# Fitting a minibinder to the strands of a single-stranded DNA-binding protein

A tryptophan offers its broad ring from one strand of our target, the single-stranded DNA-binding protein from Streptomycetaceae. It belongs to a site where arginines mingle with nonpolar side chains, and facing that site is a 93-residue minibinder. All structures and effects on binding here are computed, and none has been tested experimentally.

Here is the target: MNETLVTVVGNVATRPEFRKTPTGVPVARFRLATTARRWDRERGGWSDGHTSFYTVWAWRQLGENVVASVGVGEPLLVQGRLRVREEERDGQRWISADVDAIACGHDLTRGTSAFRRLSAARPELMVPNSAAGAGESPVGDPLAALSG

And here is the starting binder: GGIKYYEQNFDNEYFIEAKLEPFGIFAFLEIPVDGNEVFVQFAIFDADAGKALVDDEEIIVVGENIEKVVDKLFEDFKKIVEKVYKILEERRR

The predicted pose of the binder on its target:
């Protein structure tokens, strides 16, 4: 079996949430936005090129750790197995790039991360990792977030 | 410049994403459907800063016509994105 191993680097685009497969296996799913950088010969510098979105699947214990550690917007490295899925609907073809994650980590070129060891004795609290998650509505007031 | 949208319905998940050029701001609305429940996740994030500006979610119980609910949510999403884009443009000067 030929597997396509990739490392993708980008920003978390959706909040990781647990799901269960039809066979009951836990998985955390989220989207990752990657933007290719292009050398701009006229400016003598880098600029943003094409943005790609990957659907990341983090299985079992990795999924639990991702849900506990990772929030929207955060810079992430994901190493895993690439799958390309196709679906045709109403004569239109849709393509999804999926990564079955082997490992994930914050991209430390972009910031710092707080490591917490996984312990057999657990505190009763899970700590959210997103400062913006205090809102009640799925469509909050984005104007307040732009005050800075 | 401008707002670039991408919409998809794949595997009973409806989503729309927006890139607000040239600001490095992205917005995302994802609506997974499980039976008669709709799980709405809405986010706006600043890719350069690596942080969320908005990160909200809601579960809605839908009796009928899930597609009409989704259409309304997509319309509201686009209105919010347009407002955000105008603010970003006014501040760029």
């Amino acid at each position: 079996m030929n597997e396509t191993l990739v490392t993708v680097v980008g920003n978390v685009a959706t909040r990781p949430e647990f799901r269960k497969t039809p066979t009951g296996v836990p998985v955390a799913r989220f989207r990752l936005a990657t933007t290719a950088r292009r050398w701009d010969r006229e400016r003598g510098g880098w600029s943003d090129g094409h943005t790609s979105f990957y659907t990341v699947w983090a299985w079992r214990q990795l999924g639990e750790n991702v849900v506990a550690s990772v929030g929207v917007g955060e810079p992430l490295l994901v190493q895993g197995r690439l799958r390309v899925r196709e679906e045709e609907r109403d004569g239109q073809r849709w393509i999804s790039a999926d990564v079955d994650a082997i490992a994930c980590g914050h991209d430390l070129t972009r910031g710092t991360s707080a490591f917490r060891r996984l312990s057999a004795a657990r505190p009763e609290l899970m700590v959210p990792n997103s400062a913006a998650g205090a809102g009640e509505s799925p469509v909050g007031d984005p104007l307040a977030a732009l005050s800075g | 410049g401008g707002i670039k949208y991408y919409e998809q319905n794949f595997d009973n998940e409806y989503f729309i994403e927006a890139k607000l050029e040239p600001f490095g701001i992205f917005a995302f609305l994802e609506i997974p459907v499980d039976g008669n429940e709709v799980f709405v996740q809405f986010a706006i994030f600043d890719a350069d800063a690596g942080k969320a500006l908005v990160d909200d979610e809601e579960i809605i119980v839908v009796g009928e016509n899930i597609e009409k609910v989704v259409d309304k949510l997509f319309e509201d999403f686009k209105k919010i994105v347009e407002k955000v884009y105008k603010i970003l443009e006014e501040r760029r000067r």

Each mutant carries one or more replacements in the binder and is compared with the current lead, the best design so far.

## The central strands and a neighboring loop

We begin with E30D, in the binder's third strand, where Glu30 forms a salt bridge with target Arg29. The replacement is predicted to be beneficial, and we carry it forward. Asp30 keeps the bridge and also rests against target Thr14, although binder Glu13 loses its own bridge to Arg29. The shorter acid may simply fit more snugly.

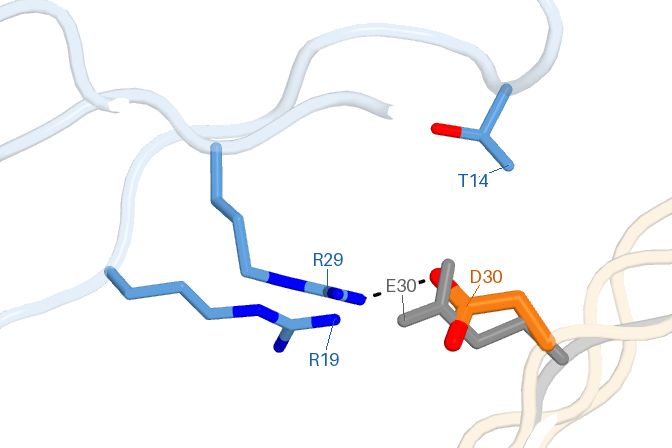
E30D is shown with the old side chain in gray, the new one in orange, and target Thr14, Arg19 and Arg29 in blue. Each close-up shows one of several predicted models, with close polar atoms joined by dashes; the text counts only contacts that most of the models share.

Next, A49V enlarges a loop alanine that only grazes target Arg110. This is predicted to be strongly deleterious, so alanine stays. Valine makes the same glancing contact, but the backbone of binder Ala47 loses its hydrogen bond to target Asn11. Perhaps the branched side chain distorts the loop.

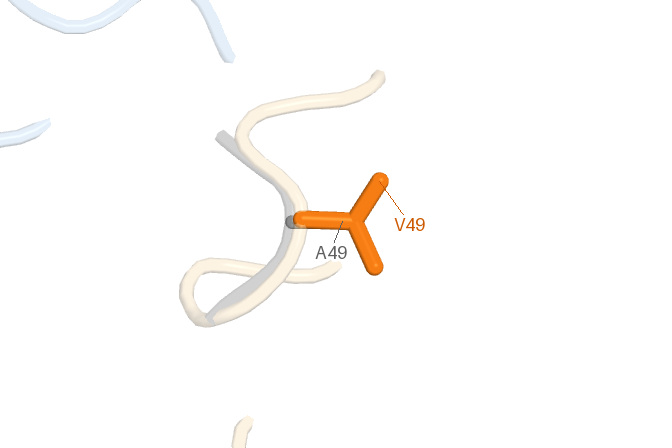
A49V is shown with the old binder laid onto the new pose and no target residue near enough to draw.

What about E57Q? Glu57, in the fifth strand, lies against target Arg15 and pairs with its charge. The amide is predicted to be deleterious, and we set it aside. Gln57 still touches that arginine and hydrogen-bonds to its backbone, but the salt bridge disappears and the pose shifts. The negative charge probably matters here.

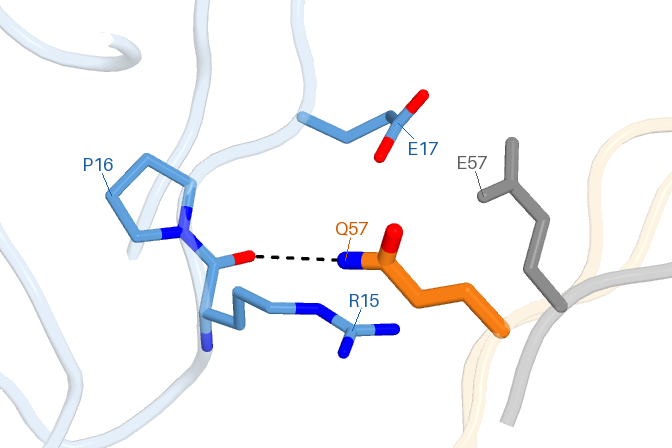
E57Q appears beside target Arg15, Pro16 and Glu17, with the old binder overlaid on the new pose.

## The aromatic contacts and their polar neighbors

This mutant combines F10D and F39S. Binder Phe10 nestles against target Trp94, our tryptophan, along with Arg85, Glu86, Glu87, Ile95 and Ser96; binder Phe39 has no lasting target contact. The pair is predicted to be deleterious and is dropped. Asp10 trades all that packing for a salt bridge to Arg85, and the pose shifts. Losing nonpolar surface is a plausible cause, though Ser39 could also unsettle the binder's fold.

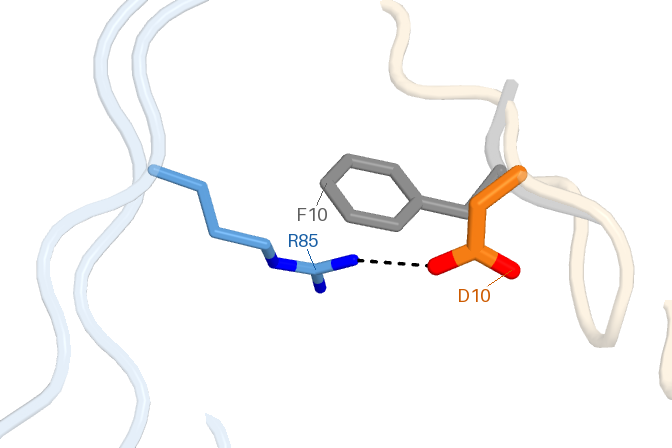
F10D is drawn with target Arg85, the old binder superimposed on the new pose.

D55E lengthens a fifth-strand acid that pairs with target Arg15. The predicted effect is deleterious, so we keep aspartate. Glu55 retains the bridge and touches target Val72, yet the binder adopts a different pose. These local contacts do not explain the setback.

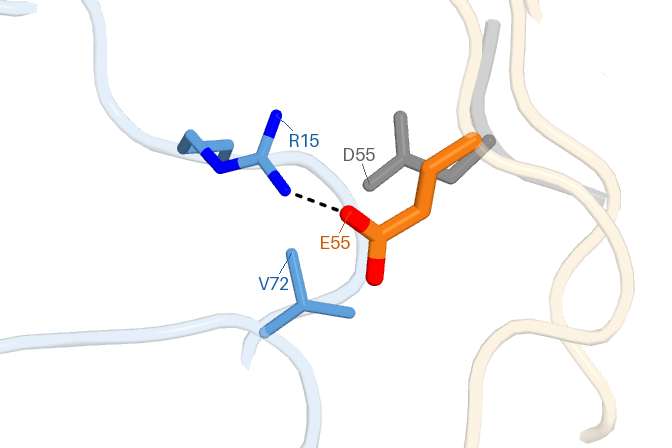
D55E is shown with target Arg15 and Val72, the old binder laid onto the new pose.

Now take F28V, which removes a third-strand ring lying against target Ala13 and Thr14. It is predicted to be beneficial and joins E30D in the current lead. Val28 touches target Ala13 and Phe53, while binder Gln8 gains hydrogen bonds to target Arg31 and the backbone of Ile95. A smaller side chain may let the surrounding strands settle better.

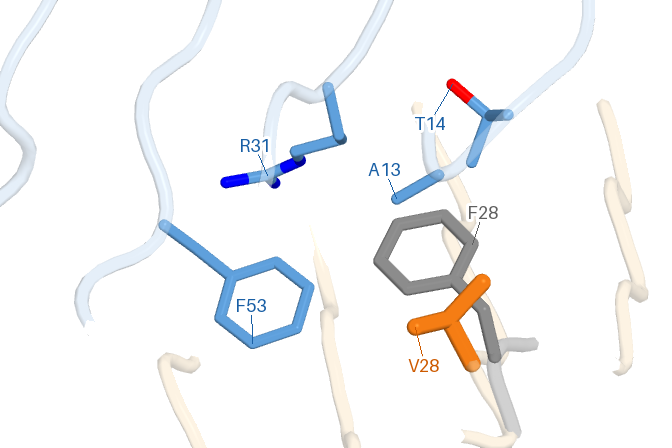
F28V sits among target Ala13, Thr14, Arg31 and Phe53.

Q8M and F15L come together. Binder Gln8 makes those hydrogen bonds and touches target Ser96, while binder Phe15 leans on target Arg31 and Phe53. The mutant is predicted to be neutral, leaving the current lead in place. Met8 only brushes the target, and Leu15 keeps just Arg31. Other contacts may compensate: binder Tyr6 reaches Phe53, and binder Glu17 pairs with Arg31.

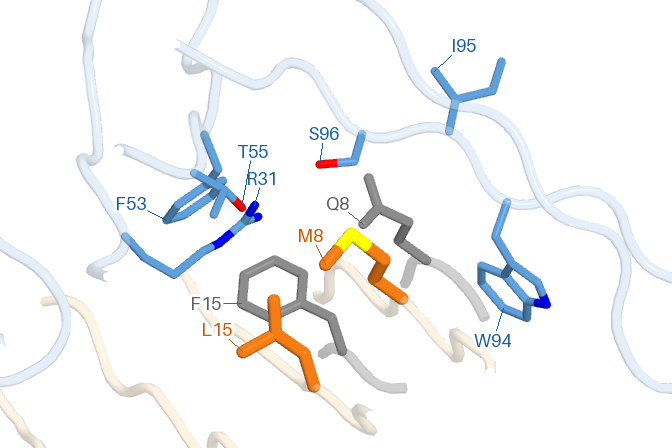
Q8M and F15L are shown with target Arg31, Phe53, Thr55, Trp94, Ile95 and Ser96.

## The target's arginines and the Val72 patch

E13Q with E57H changes two acids. Binder Glu13 now bridges to target Arg29, Arg31 and Arg85, and binder Glu57 to target Arg15. Together the replacements are predicted to be strongly deleterious, and neither is kept. Gln13 merely rests against Arg29, His57 touches and hydrogen-bonds to Arg15, and the pose shifts. Lost charge pairing is the likely reason, though we cannot apportion the cost.

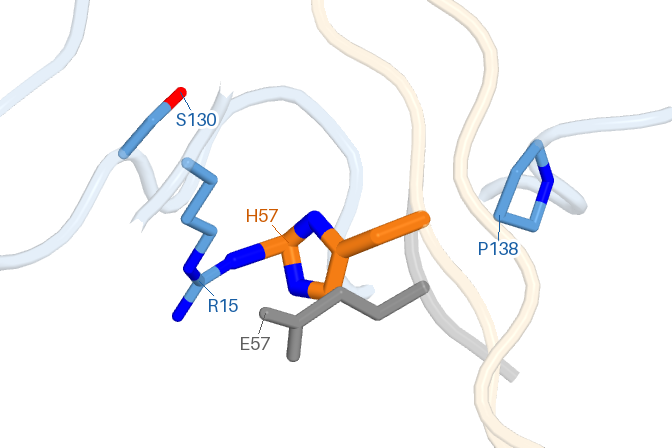
E57H appears with target Arg15, Ser130 and Pro138, the old binder overlaid on the new pose.

F45Y adds a hydroxyl to a fourth-strand ring seated against target Asn11, Ala13, Val72 and Gly73. Tyrosine is predicted to be deleterious, so phenylalanine remains. The new ring has the same partners, but contacts elsewhere lapse, including the bridge from binder Asp30 to target Arg31. Accommodating the hydroxyl may nudge the sheet.

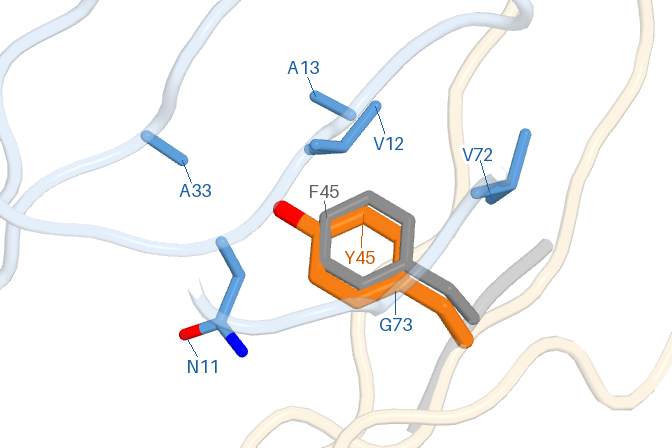
F45Y is surrounded by target Asn11, Val12, Ala13, Ala33, Val72 and Gly73.

D55E returns, now with A43S. Binder Ala43 and Asp55 both touch target Val72, and Asp55 also holds target Arg15 through packing, a salt bridge and a backbone hydrogen bond. In prediction the combination is neutral, and it is not carried forward. Glu55 keeps only Val72, while Ser43 hydrogen-bonds to the backbone of target Ala13. That bond might offset the loss, but the lead has changed since D55E was tried alone.

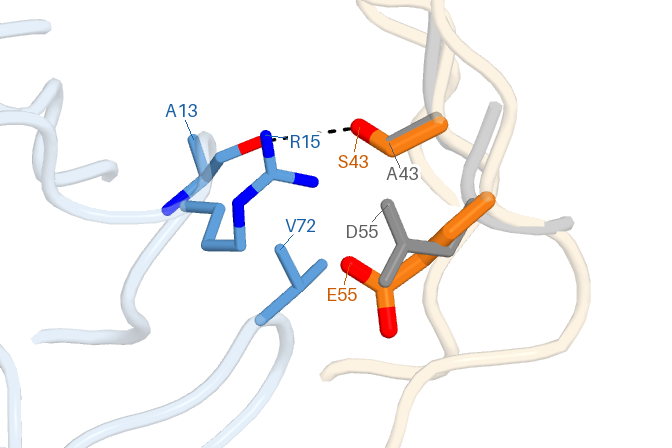
D55E and A43S are drawn with target Ala13, Arg15 and Val72, the old binder superimposed on the new pose.

## The surface around target Trp94

Consider F10L with F15M. Binder Phe10 covers the Trp94 patch, and binder Phe15 touches target Arg31 and Phe53. Exchanging both rings is predicted to be neutral, so the current lead stands. Leu10 contacts target Glu87, Trp94 and Ser96, and its backbone hydrogen-bonds to target Arg89; Met15 retains Arg31. Nonpolar bulk seems able to substitute for an aromatic ring here.

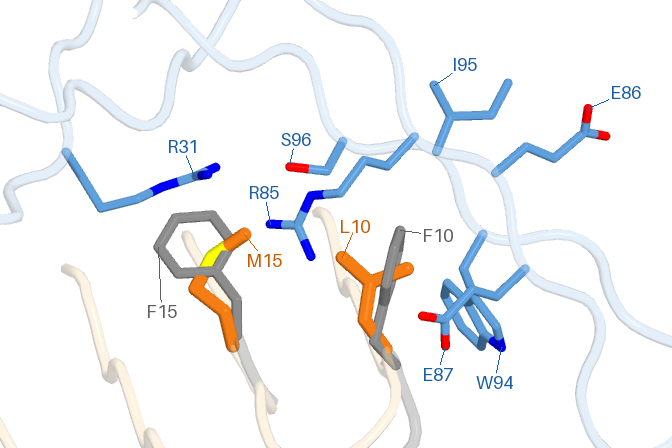
F10L and F15M appear with target Arg31, Arg85, Glu86, Glu87, Trp94, Ile95 and Ser96.

F10H puts a smaller, more polar ring on the same patch. We get a deleterious prediction and retain phenylalanine. His10 hydrogen-bonds to target Glu87 and, through its backbone, to Arg89, and it still touches Ser96. Like aspartate, and unlike leucine, it loses Trp94, which suggests that covering the tryptophan is this position's job.

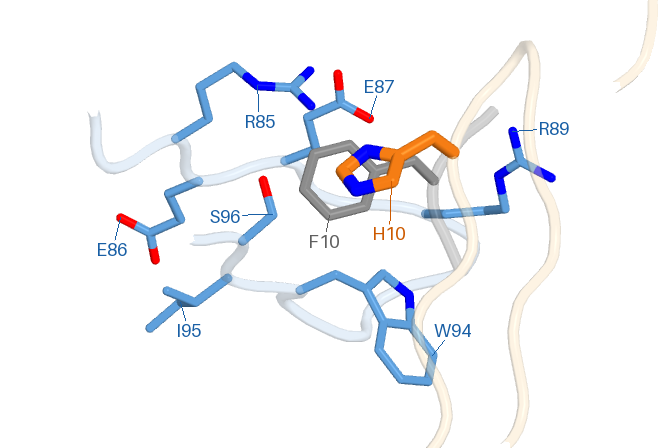
F10H is shown with target Arg85, Glu86, Glu87, Arg89, Trp94, Ile95 and Ser96.

## The binder's loops and flanking strands

A52R alters a fifth-strand alanine that touches target Val72 and hydrogen-bonds with it, backbone to backbone. Arginine is predicted to be strongly deleterious and is discarded. It still touches Val72, but the backbone bond is gone. Its bulk may keep the two chains from approaching closely.

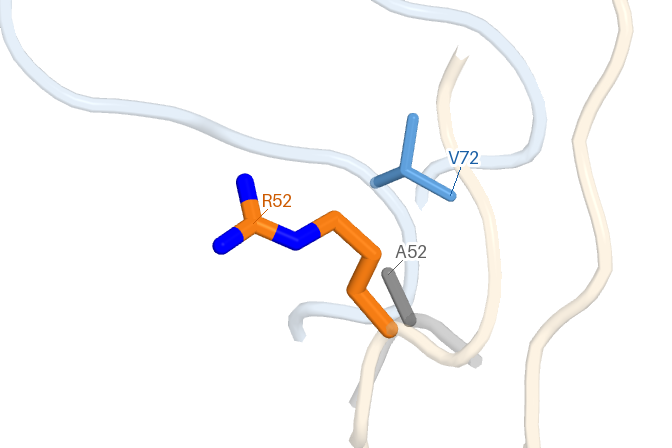
A52R is drawn beside target Val72, with the old binder laid onto the new pose.

D46T changes the end of the fourth strand, where Asp46 only skims target Gly73. The predicted effect is strongly deleterious, so aspartate stays. Thr46 lightly brushes target Asn11 and Gly73, and the contacts offer no explanation. Aspartate often stabilizes turns, so it might support the adjoining loop.

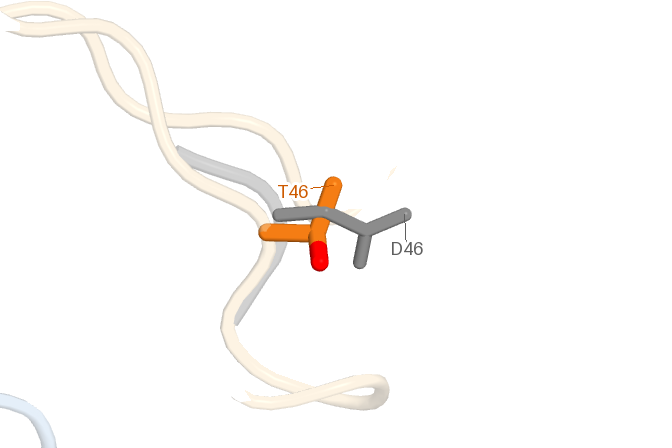
D46T is shown with the old binder overlaid on the new pose and no target residue within drawing range.

Then we have D11E with E17A. Binder Asp11, in a loop, pairs with target Arg89 and makes a backbone hydrogen bond to the like-charged target Glu87; binder Glu17 lies against target Phe53. This mutant is predicted to be beneficial and becomes the current lead. Glu11 keeps the backbone bond and the nearby like charge but loses the bridge, while Ala17 still touches Phe53. Binder Tyr6 gains contact with target Thr51 and Phe53, and binder Lys19 pairs with target Asp48. Removing a charge beside a nonpolar ring may help, but neither replacement is tried alone.

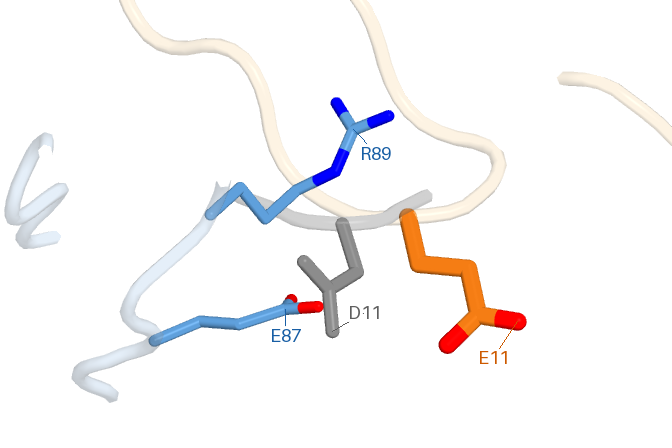
D11E appears with target Glu87 and Arg89.

## The whole interface

The best design overall carries D11E, E17A, F28V and E30D. It is predicted to be far better than the start, and its interface is modeled with confidence.

Its sequence is: GGIKYYEQNFENEYFIAAKLEPFGIFAVLDIPVDGNEVFVQFAIFDADAGKALVDDEEIIVVGENIEKVVDKLFEDFKKIVEKVYKILEERRR

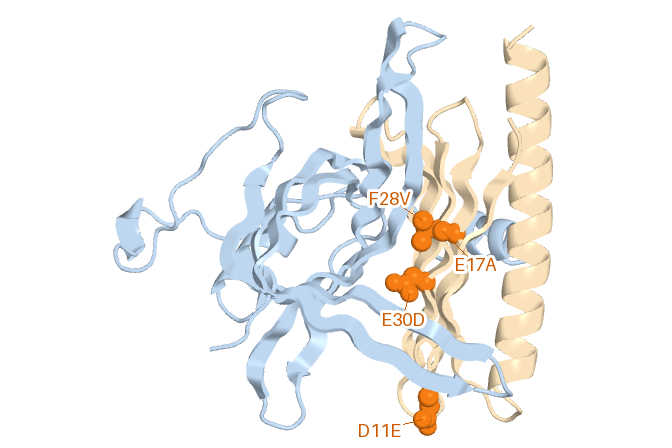
The final complex shows the target in pale blue, the binder in pale orange, and side chains that differ from the start as orange spheres.

So what does this target want? The predictions favor nonpolar contacts flanked by acids. Binder position 10 suits a sizable hydrophobic side chain against target Trp94, and position 45 suits phenylalanine over tyrosine beside target Val72. Binder Tyr6, Phe15 and Phe26 gather around target Phe53, with valine preferred to phenylalanine at position 28. Acids at binder positions 13, 30, 55 and 57 meet the target's arginines, with aspartate favored at 30.

The predictions also favor keeping binder Asp46, Ala49 and Ala52, along a stretch whose backbone hydrogen-bonds to the target. They argue against adding bulk or branching there, making position 10 polar, or neutralizing the acids that face those arginines.